A nanobody against an actinomycete carrier domain

The nanobody covered a patch of helices and loops on a carrier domain-containing protein from Actinomycetes. The surface mixed exposed backbone and polar side chains with nonpolar ones, and carried a few charges.

Target sequence: MQVSGTDDGGIRPADPSEVERSLVEWLRDELEDPDITGGDNFLDIGGHSLTFAKLNQHLSDSFGAALDMKTTYEEPLDVAVTRIKPVESATPTTR

Starting nanobody: EVQLVESGGGVVQPGGSLRLSCAASGFTLGEIEIYWYRQAAGIERELIANINIIGRISYVDSVKGRFTISRDNSENTMYLQMNSLRAEDTGLYYCASLRIVFTGGDDELYDYWGQGTLVTVSS

Predicted starting complex, target first:
């Protein structure tokens, strides 16, 4: 664990290696393809928008984070993980 | 105006074949995700086959080896060749498409559905 507690009320950044591992394992199960790796592209392995929505629900639940769809469609999975962003649940307007 | 129109349904004996068509207008099938769904009476609609935006084809187990999806971009039409039909393949068959609009934040999905074409497999 490399992150010390700097809790300013935001979602903690997830470790990209842990996110990638979870993402790849989830995809292997979902697409029934044990050969998927972080070097694969989401569309090449048979992903589509319904798969993407389920994947992002999983990542939101596990890490409070979500993939960018455009990057996930266009880049390898490991690159897409590097551009993951915290899910900002209904953040109240600060006033 | 975006439209999808299915055709090719009918009545066929078990073991028979049908070819369904899904003609698109108002957009190009090669630029979107395309699906075949079916709905039997009393059952929720089921995804059975798809072509993703780069042309990767997938099927559910129950139709693998019997159904073949294909696409003719010059006619803007997708096909579902159904062979070795069984009574449990009876249902209303829909083509559907999803268009994605990338906004950099919450991407938007727009779905389009045909009205369906009825397939009856009856001995």
């Amino acid at each position: 664990m490399q992150v010390s507690g700097t809790d300013d009320g935001g979602i903690r950044p997830a470790d990209p290696s842990e996110v990638e591992r979870s993402l790849v394992e989830w995809l292997r199960d979902e697409l029934e393809d044990p050969d998927i790796t972080g070097g694969d592209n989401f569309l090449d392995i048979g992903g589509h928008s319904l798969t993407f929505a389920k994947l992002n629900q999983h990542l939101s639940d596990s890490f409070g984070a979500a993939l960018d769809m455009k990057t996930t469609y266009e880049e390898p999975l490991d690159v897409a993980v590097t551009r993951i962003k915290p899910v900002e649940s209904a953040t109240p307007t600060t006033r | 105006e975006v439209q999808l129109v299915e055709s090719g349904g009918g009545v066929v004996q078990p073991g028979g074949s049908l070819r369904l068509s899904c003609a698109a207008s108002g957009f190009t099938l090669g630029e979107i995700e395309i699906y075949w769904y079916r709905q039997a009476a009393g059952i929720e609609r089921e995804l059975i086959a798809n072509i993703n935006i780069i042309g990767r084809i997938s099927y559910v187990d129950s139709v693998k080896g019997r159904f073949t999806i294909s696409r003719d971009n010059s006619e803007n039409t997708m096909y579902l060749q159904m062979n070795s039909l069984r009574a449990e393949d009876t249902g209303l068959y829909y083509c559907a498409s999803l268009r994605i609009v990338f906004t950099g934040g919450d991407d938007e999905l727009y779905d389009y559905w045909g009205q369906g074409t009825l397939v009856t497999v009856s001995s």

Residues are numbered sequentially along each chain, not by an antibody scheme. All structures and outcomes came from computer predictions of the complex, not from measurements.

At the start, the binder's CDR2 lay along target L43, D44, G46 and G47. CDR1 met target H48, S49 and L50 and reached Y73, while CDR3 covered target M69, K70 and Y73, close to D68. Each step mutated the incumbent, meaning the best design so far, and was compared with it.

Step 1. F102->L in CDR3 made the modelled interaction much weaker. The phenylalanine had rested against target M69, K70 and Y73, and with leucine the nanobody could not be placed reliably. A smaller aliphatic group probably could not replace the broad face of the ring, and F102 stayed.

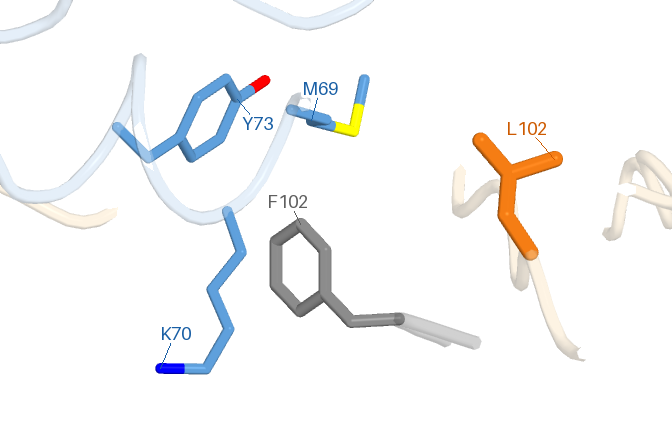
F102->L laid onto the earlier pose, with the old side chain in gray, the new one in orange and target M69, K70 and Y73 in blue. The close-ups each come from a single predicted structure, whose polar contacts are dashed; the discussion ignores those that don't recur across predictions.

Step 2. E33->T in CDR1 scored far below the incumbent. The glutamate had lain against target H48 and S49, hydrogen bonding to the backbone and side chain of S49 and to Y73. The variant had no trustworthy pose, perhaps because threonine was too short and lacked the charge to hold that network.

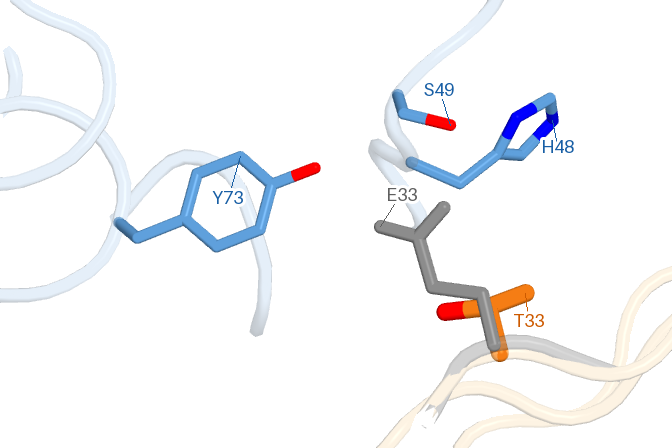
E33->T overlaid on the earlier pose, beside target H48, S49 and Y73.

Step 3. Together, I100->N and D107->I in CDR3 greatly weakened the modelled interaction. Binder I100 had touched target M69 and Y73, while D107 had sat near the like charge of target D68. No dependable pose emerged. Putting a polar amide on a nonpolar patch was a plausible cause, though the mutations were not tested apart.

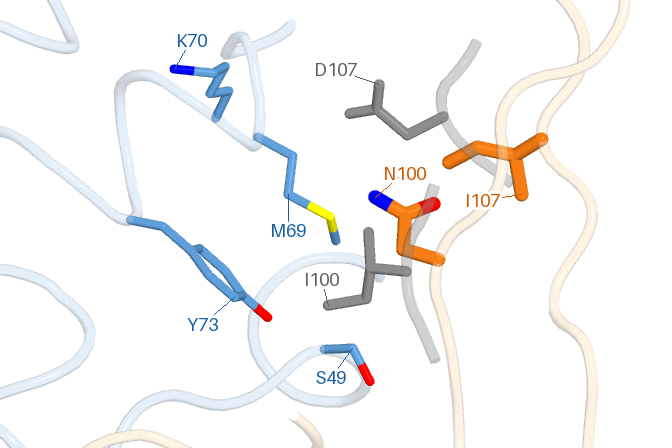
I100->N and D107->I overlaid on the earlier pose, with target S49, M69, K70 and Y73.

Step 4. E33->D scored about level with the incumbent and was not adopted. Aspartate kept the contacts with target H48 and S49, including the hydrogen bonds to S49, but lost the bond to Y73. Binder Y35 let go of target S49 and L50, and binder I100 shifted from Y73 to S49. An acid facing S49 seemed to matter more than the reach to Y73.

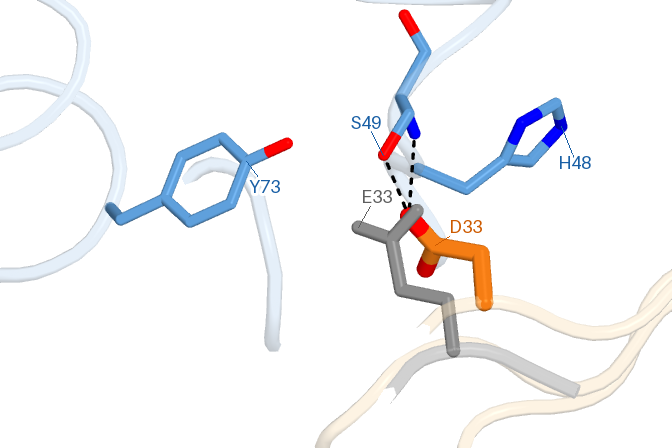
E33->D beside target H48, S49 and Y73.

Step 5. With R56->N in CDR2, the modelled interaction got stronger, and the variant became the incumbent. Arginine had hydrogen bonded to the backbone of target D44 and leaned on G46. Asparagine gave up the G46 contact but bonded to the backbone of both L43 and D44, suggesting that a compact amide suited this exposed main chain.

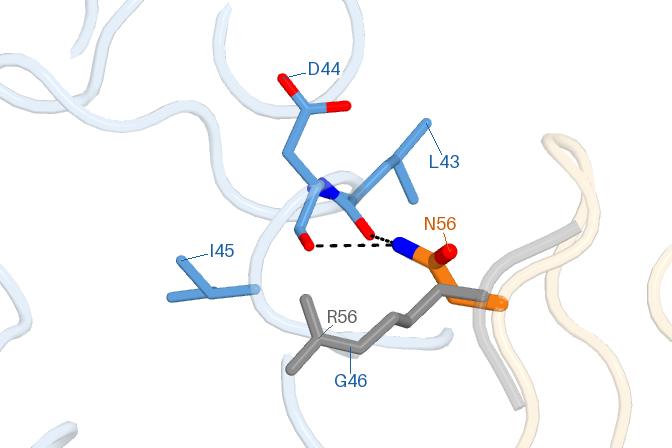
R56->N beside target L43, D44, I45 and G46.

Step 6. The CDR2 pair N52->D and S58->P fell far below the new incumbent. Binder N52 had bonded to the backbone of target L43 and G47 and touched H48, which binder S58 only grazed. The variant's placement was uncertain. Aspartate lacks the amide's hydrogen bond donor and proline constrains the backbone, so either could have been responsible.

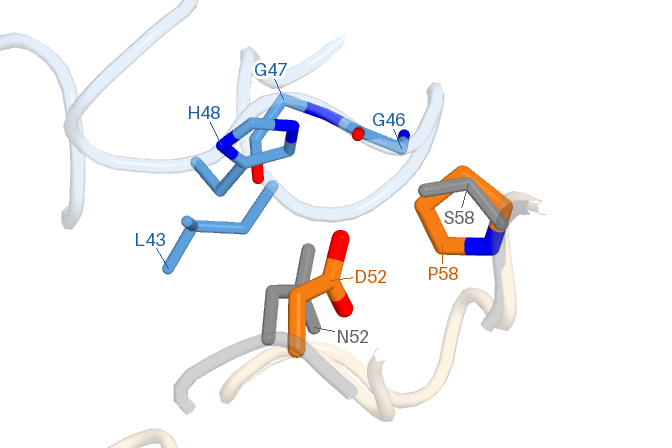
N52->D and S58->P overlaid on the earlier pose, near target L43, G46, G47 and H48.

Step 7. N50->Y in CDR2 weakened the modelled interaction and was dropped. Tyrosine kept the asparagine's contact with target H48 and added a hydrogen bond to the backbone of G46, while binder Y35 gained a bond to H48. These apparent gains did not explain the decline.

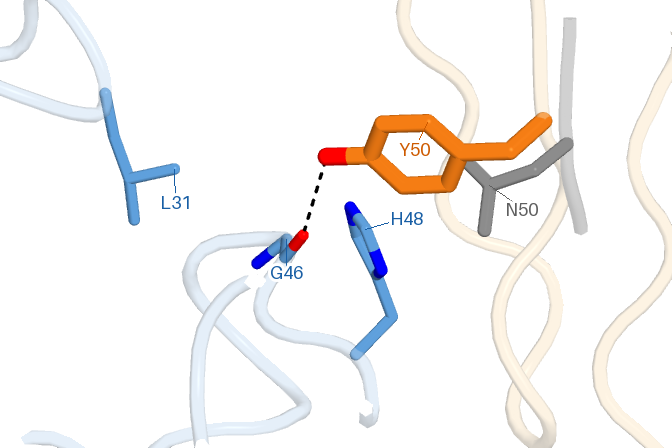
N50->Y with target L31, G46 and H48.

Step 8. E33->H left the modelled interaction far weaker. Where glutamate had bonded to target S49 and Y73, histidine gave no settled pose. A bulky, mostly neutral ring was presumably a poor substitute for a carboxylate among those hydrogen bond donors.

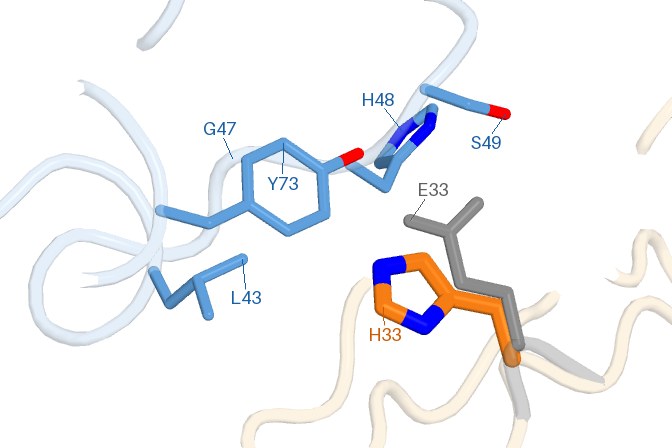
E33->H overlaid on the earlier pose, among target L43, G47, H48, S49 and Y73.

Step 9. Combining E33->Q with D107->L scored far below the incumbent. The pair removed both the binder acid that bonded to target S49 and Y73 and the one near target D68, and left the pose unresolved. Glutamine has glutamate's length without its charge, so the result fitted a need for an acid at 33, although the leucine may have contributed.

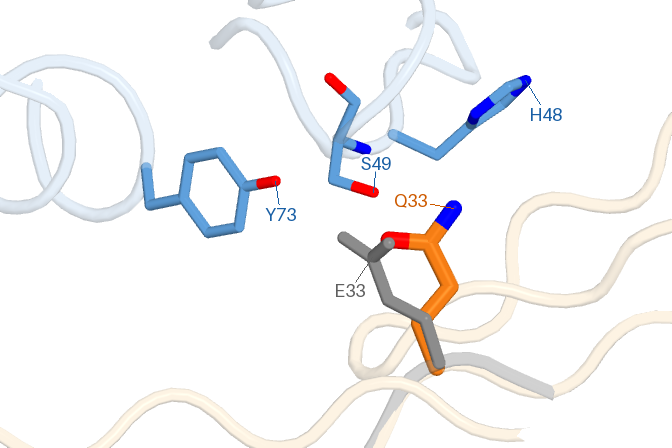
E33->Q overlaid on the earlier pose, facing target H48, S49 and Y73.

Step 10. The modelled interaction got much weaker with N52->S and I53->M in CDR2. Binder N52 had bonded to the backbone of target L43 and G47, and I53 had nestled against L43 and Y73. No reliable arrangement was predicted. Serine may have been too short to span those backbone groups, or flexible methionine may have fitted less well than isoleucine.

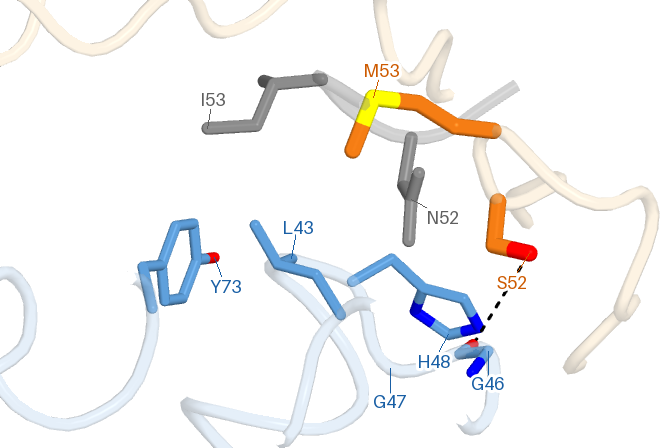
N52->S and I53->M with target L43, G46, G47, H48 and Y73.

Step 11. L98->I and D107->G in CDR3 scored above the incumbent, and both were carried forward. L98 had only brushed target S49, whereas I98 packed against L50. G107 made little contact, just skimming target M69, but removed a negative charge near D68. Binder G105 also gained main-chain hydrogen bonds to the backbone of target M69 and K70. Elsewhere, binder Y35 traded a bond to S49 for one to H48, and binder N50 lost contact with H48. Better packing, less repulsion and a more pliable loop could each have helped.

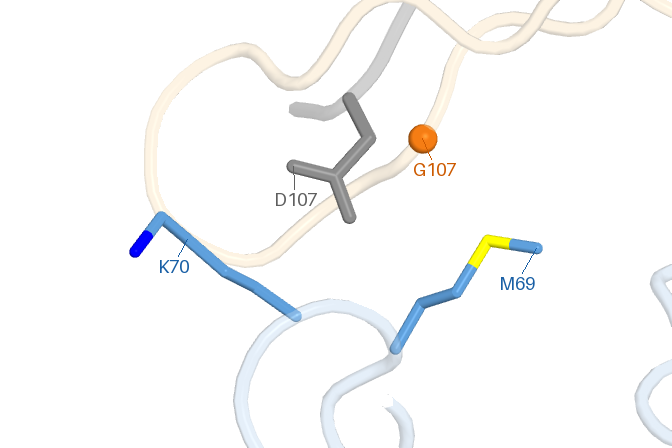
D107->G beside target M69 and K70.

Step 12. L109->I in CDR3 sharply weakened the modelled interaction, so leucine stayed. The side chain's contact moved from target S49 to M69, and binder G105 lost its backbone bonds to M69 and K70, although binder Y35 regained its bond to S49. Branching closer to the main chain may have nudged the loop out of alignment.

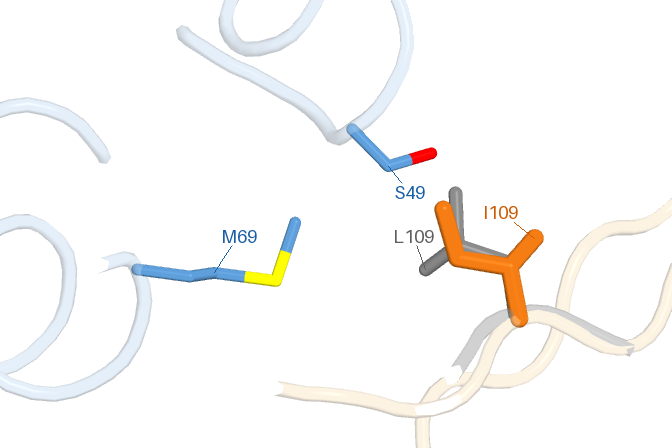
L109->I with target S49 and M69.

Step 13. A variant carrying E33->Q and G105->S landed far below the incumbent. Binder E33 had bonded to target S49 and Y73, and G105 to the backbone of M69 and K70. The new complex could not be predicted with confidence. The missing acid was again a suspect, but serine could also have disfavored a loop shape open to glycine.

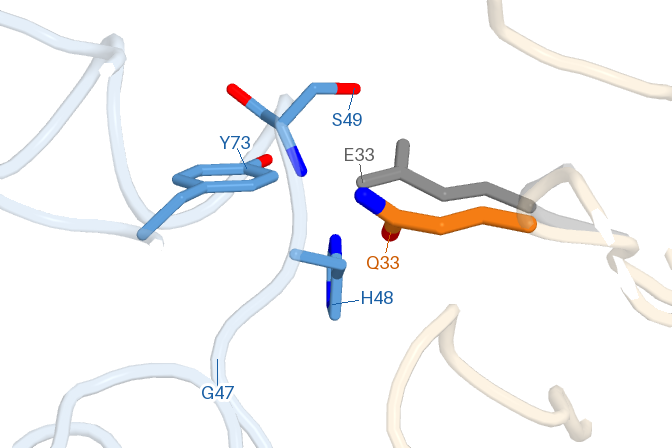
E33->Q overlaid on the earlier pose, near target G47, H48, S49 and Y73.

Step 14. E33->I with G104->D made the modelled interaction much weaker. No clear pose remained to inspect, but an isoleucine side chain cannot make glutamate's hydrogen bonds to target S49 and Y73. Binder G104 had been in only faint contact with target K70, and the effect of placing an acid there could not be separated out.

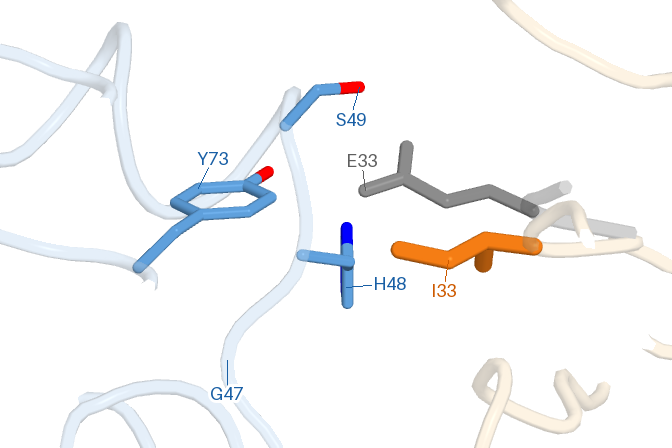
E33->I overlaid on the earlier pose, with target G47, H48, S49 and Y73.

Step 15. I32->H in CDR1 and N56->R in CDR2 strengthened the modelled interaction, giving a new incumbent. Binder position 32 had no lasting target contact before or after. N56 by now bonded only to the backbone of target D44, and arginine kept that bond while restoring contact with G46. Since the opposite swap had helped in step 5, either the preference at 56 depended on its surroundings or H32 helped indirectly. The contacts did not settle which.

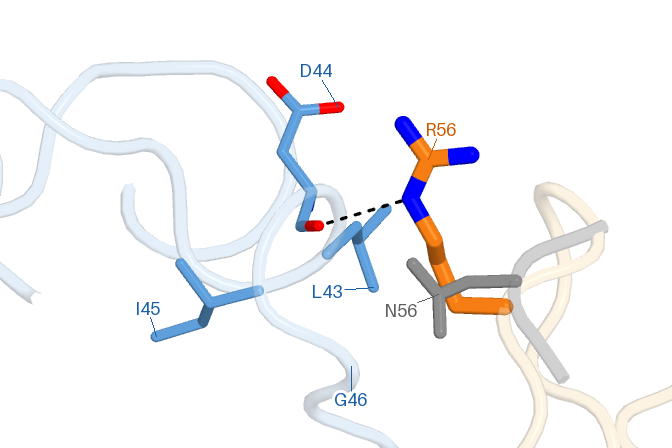
N56->R beside target L43, D44, I45 and G46.

Step 16. V101->I in CDR3 left the modelled interaction essentially unchanged, and valine was retained. Neither side chain made consistent contact with the target, which probably explained why an extra carbon mattered so little.

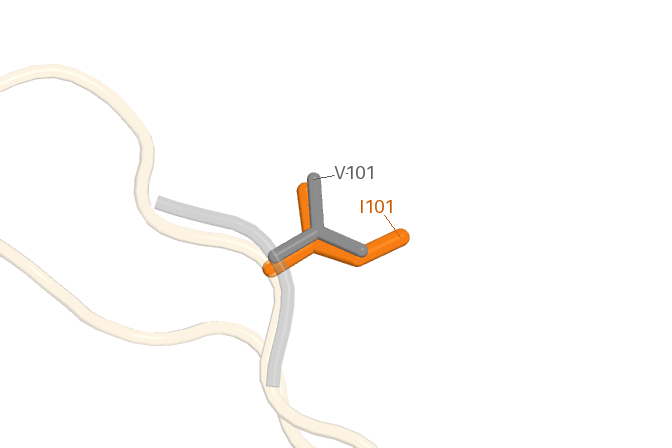
V101->I, with no target residue close enough to be drawn.

Step 17. Y35->F in CDR1 and N52->S in CDR2 together scored far below the incumbent. Binder Y35 had hydrogen bonded to target H48 and S49 and packed against H48 and L50, while N52 had held the backbone of L43 and G47. The variant found no convincing pose. Losing the tyrosine hydroxyl, the asparagine amide or both probably undermined this polar region.

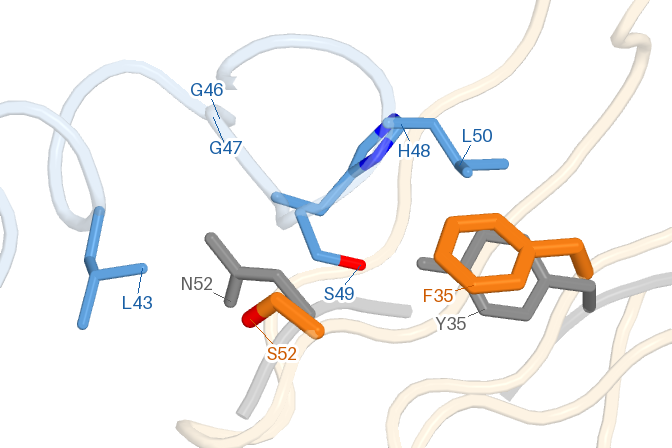
Y35->F and N52->S with target L43, G46, G47, H48, S49 and L50.

The best design overall was the incumbent from step 15: EVQLVESGGGVVQPGGSLRLSCAASGFTLGEHEIYWYRQAAGIERELIANINIIGRISYVDSVKGRFTISRDNSENTMYLQMNSLRAEDTGLYYCASIRIVFTGGDGELYDYWGQGTLVTVSS

It scored far above the start and had a confidently predicted interface. Its net mutations were I32->H, L98->I and D107->G, since position 56 had returned to arginine.

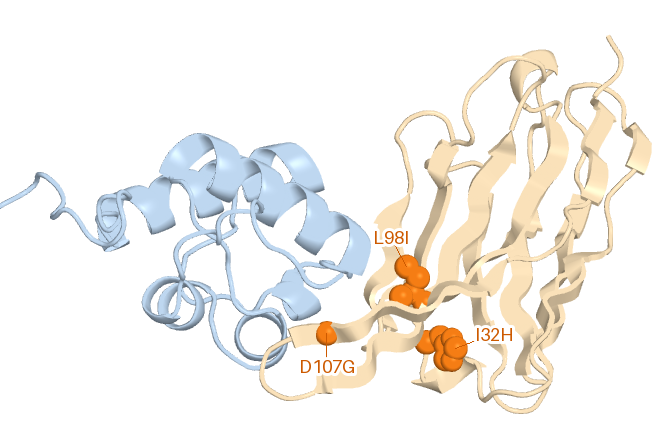
The final complex, with the target in pale blue, the binder in pale orange and side chains that differ from the start as orange spheres.

On the polar part of this target, the predictions favored an acid at binder position 33, facing target S49. Glutamate also reached Y73 and aspartate did about as well, but every variant without an acid there scored far lower. The best design kept Y35 against target H48, S49 and L50, and the N52 amide on the backbone of L43 and G47, although these two were only mutated alongside other changes. Position 56 suited a hydrogen bond donor for the backbone of target D44, with arginine and asparagine both serving.

For packing, the predictions favored aromatic F102 over target M69, K70 and Y73, and leucine at 109 against S49 and M69. Binder isoleucines filled out the surface: I53 and I54 on target L43, I98 on L50, and I100 on M69 and Y73. The favored CDR3 had glycines at 105 and 107, with G105 bonded to the backbone of target K70 in the final model. Charge matching remained imperfect: binder K64 formed a salt bridge with target E32, but binder D61 also lay near E32, and binder D106 near target D68.

The predictions argued against removing the acid at 33, placing tyrosine at 50 and, less certainly, making 100 polar or replacing the amide at 52. They also warned against treating hydrophobic side chains as interchangeable on this surface, since leucine at 102 and isoleucine at 109 each made the modelled interaction far weaker.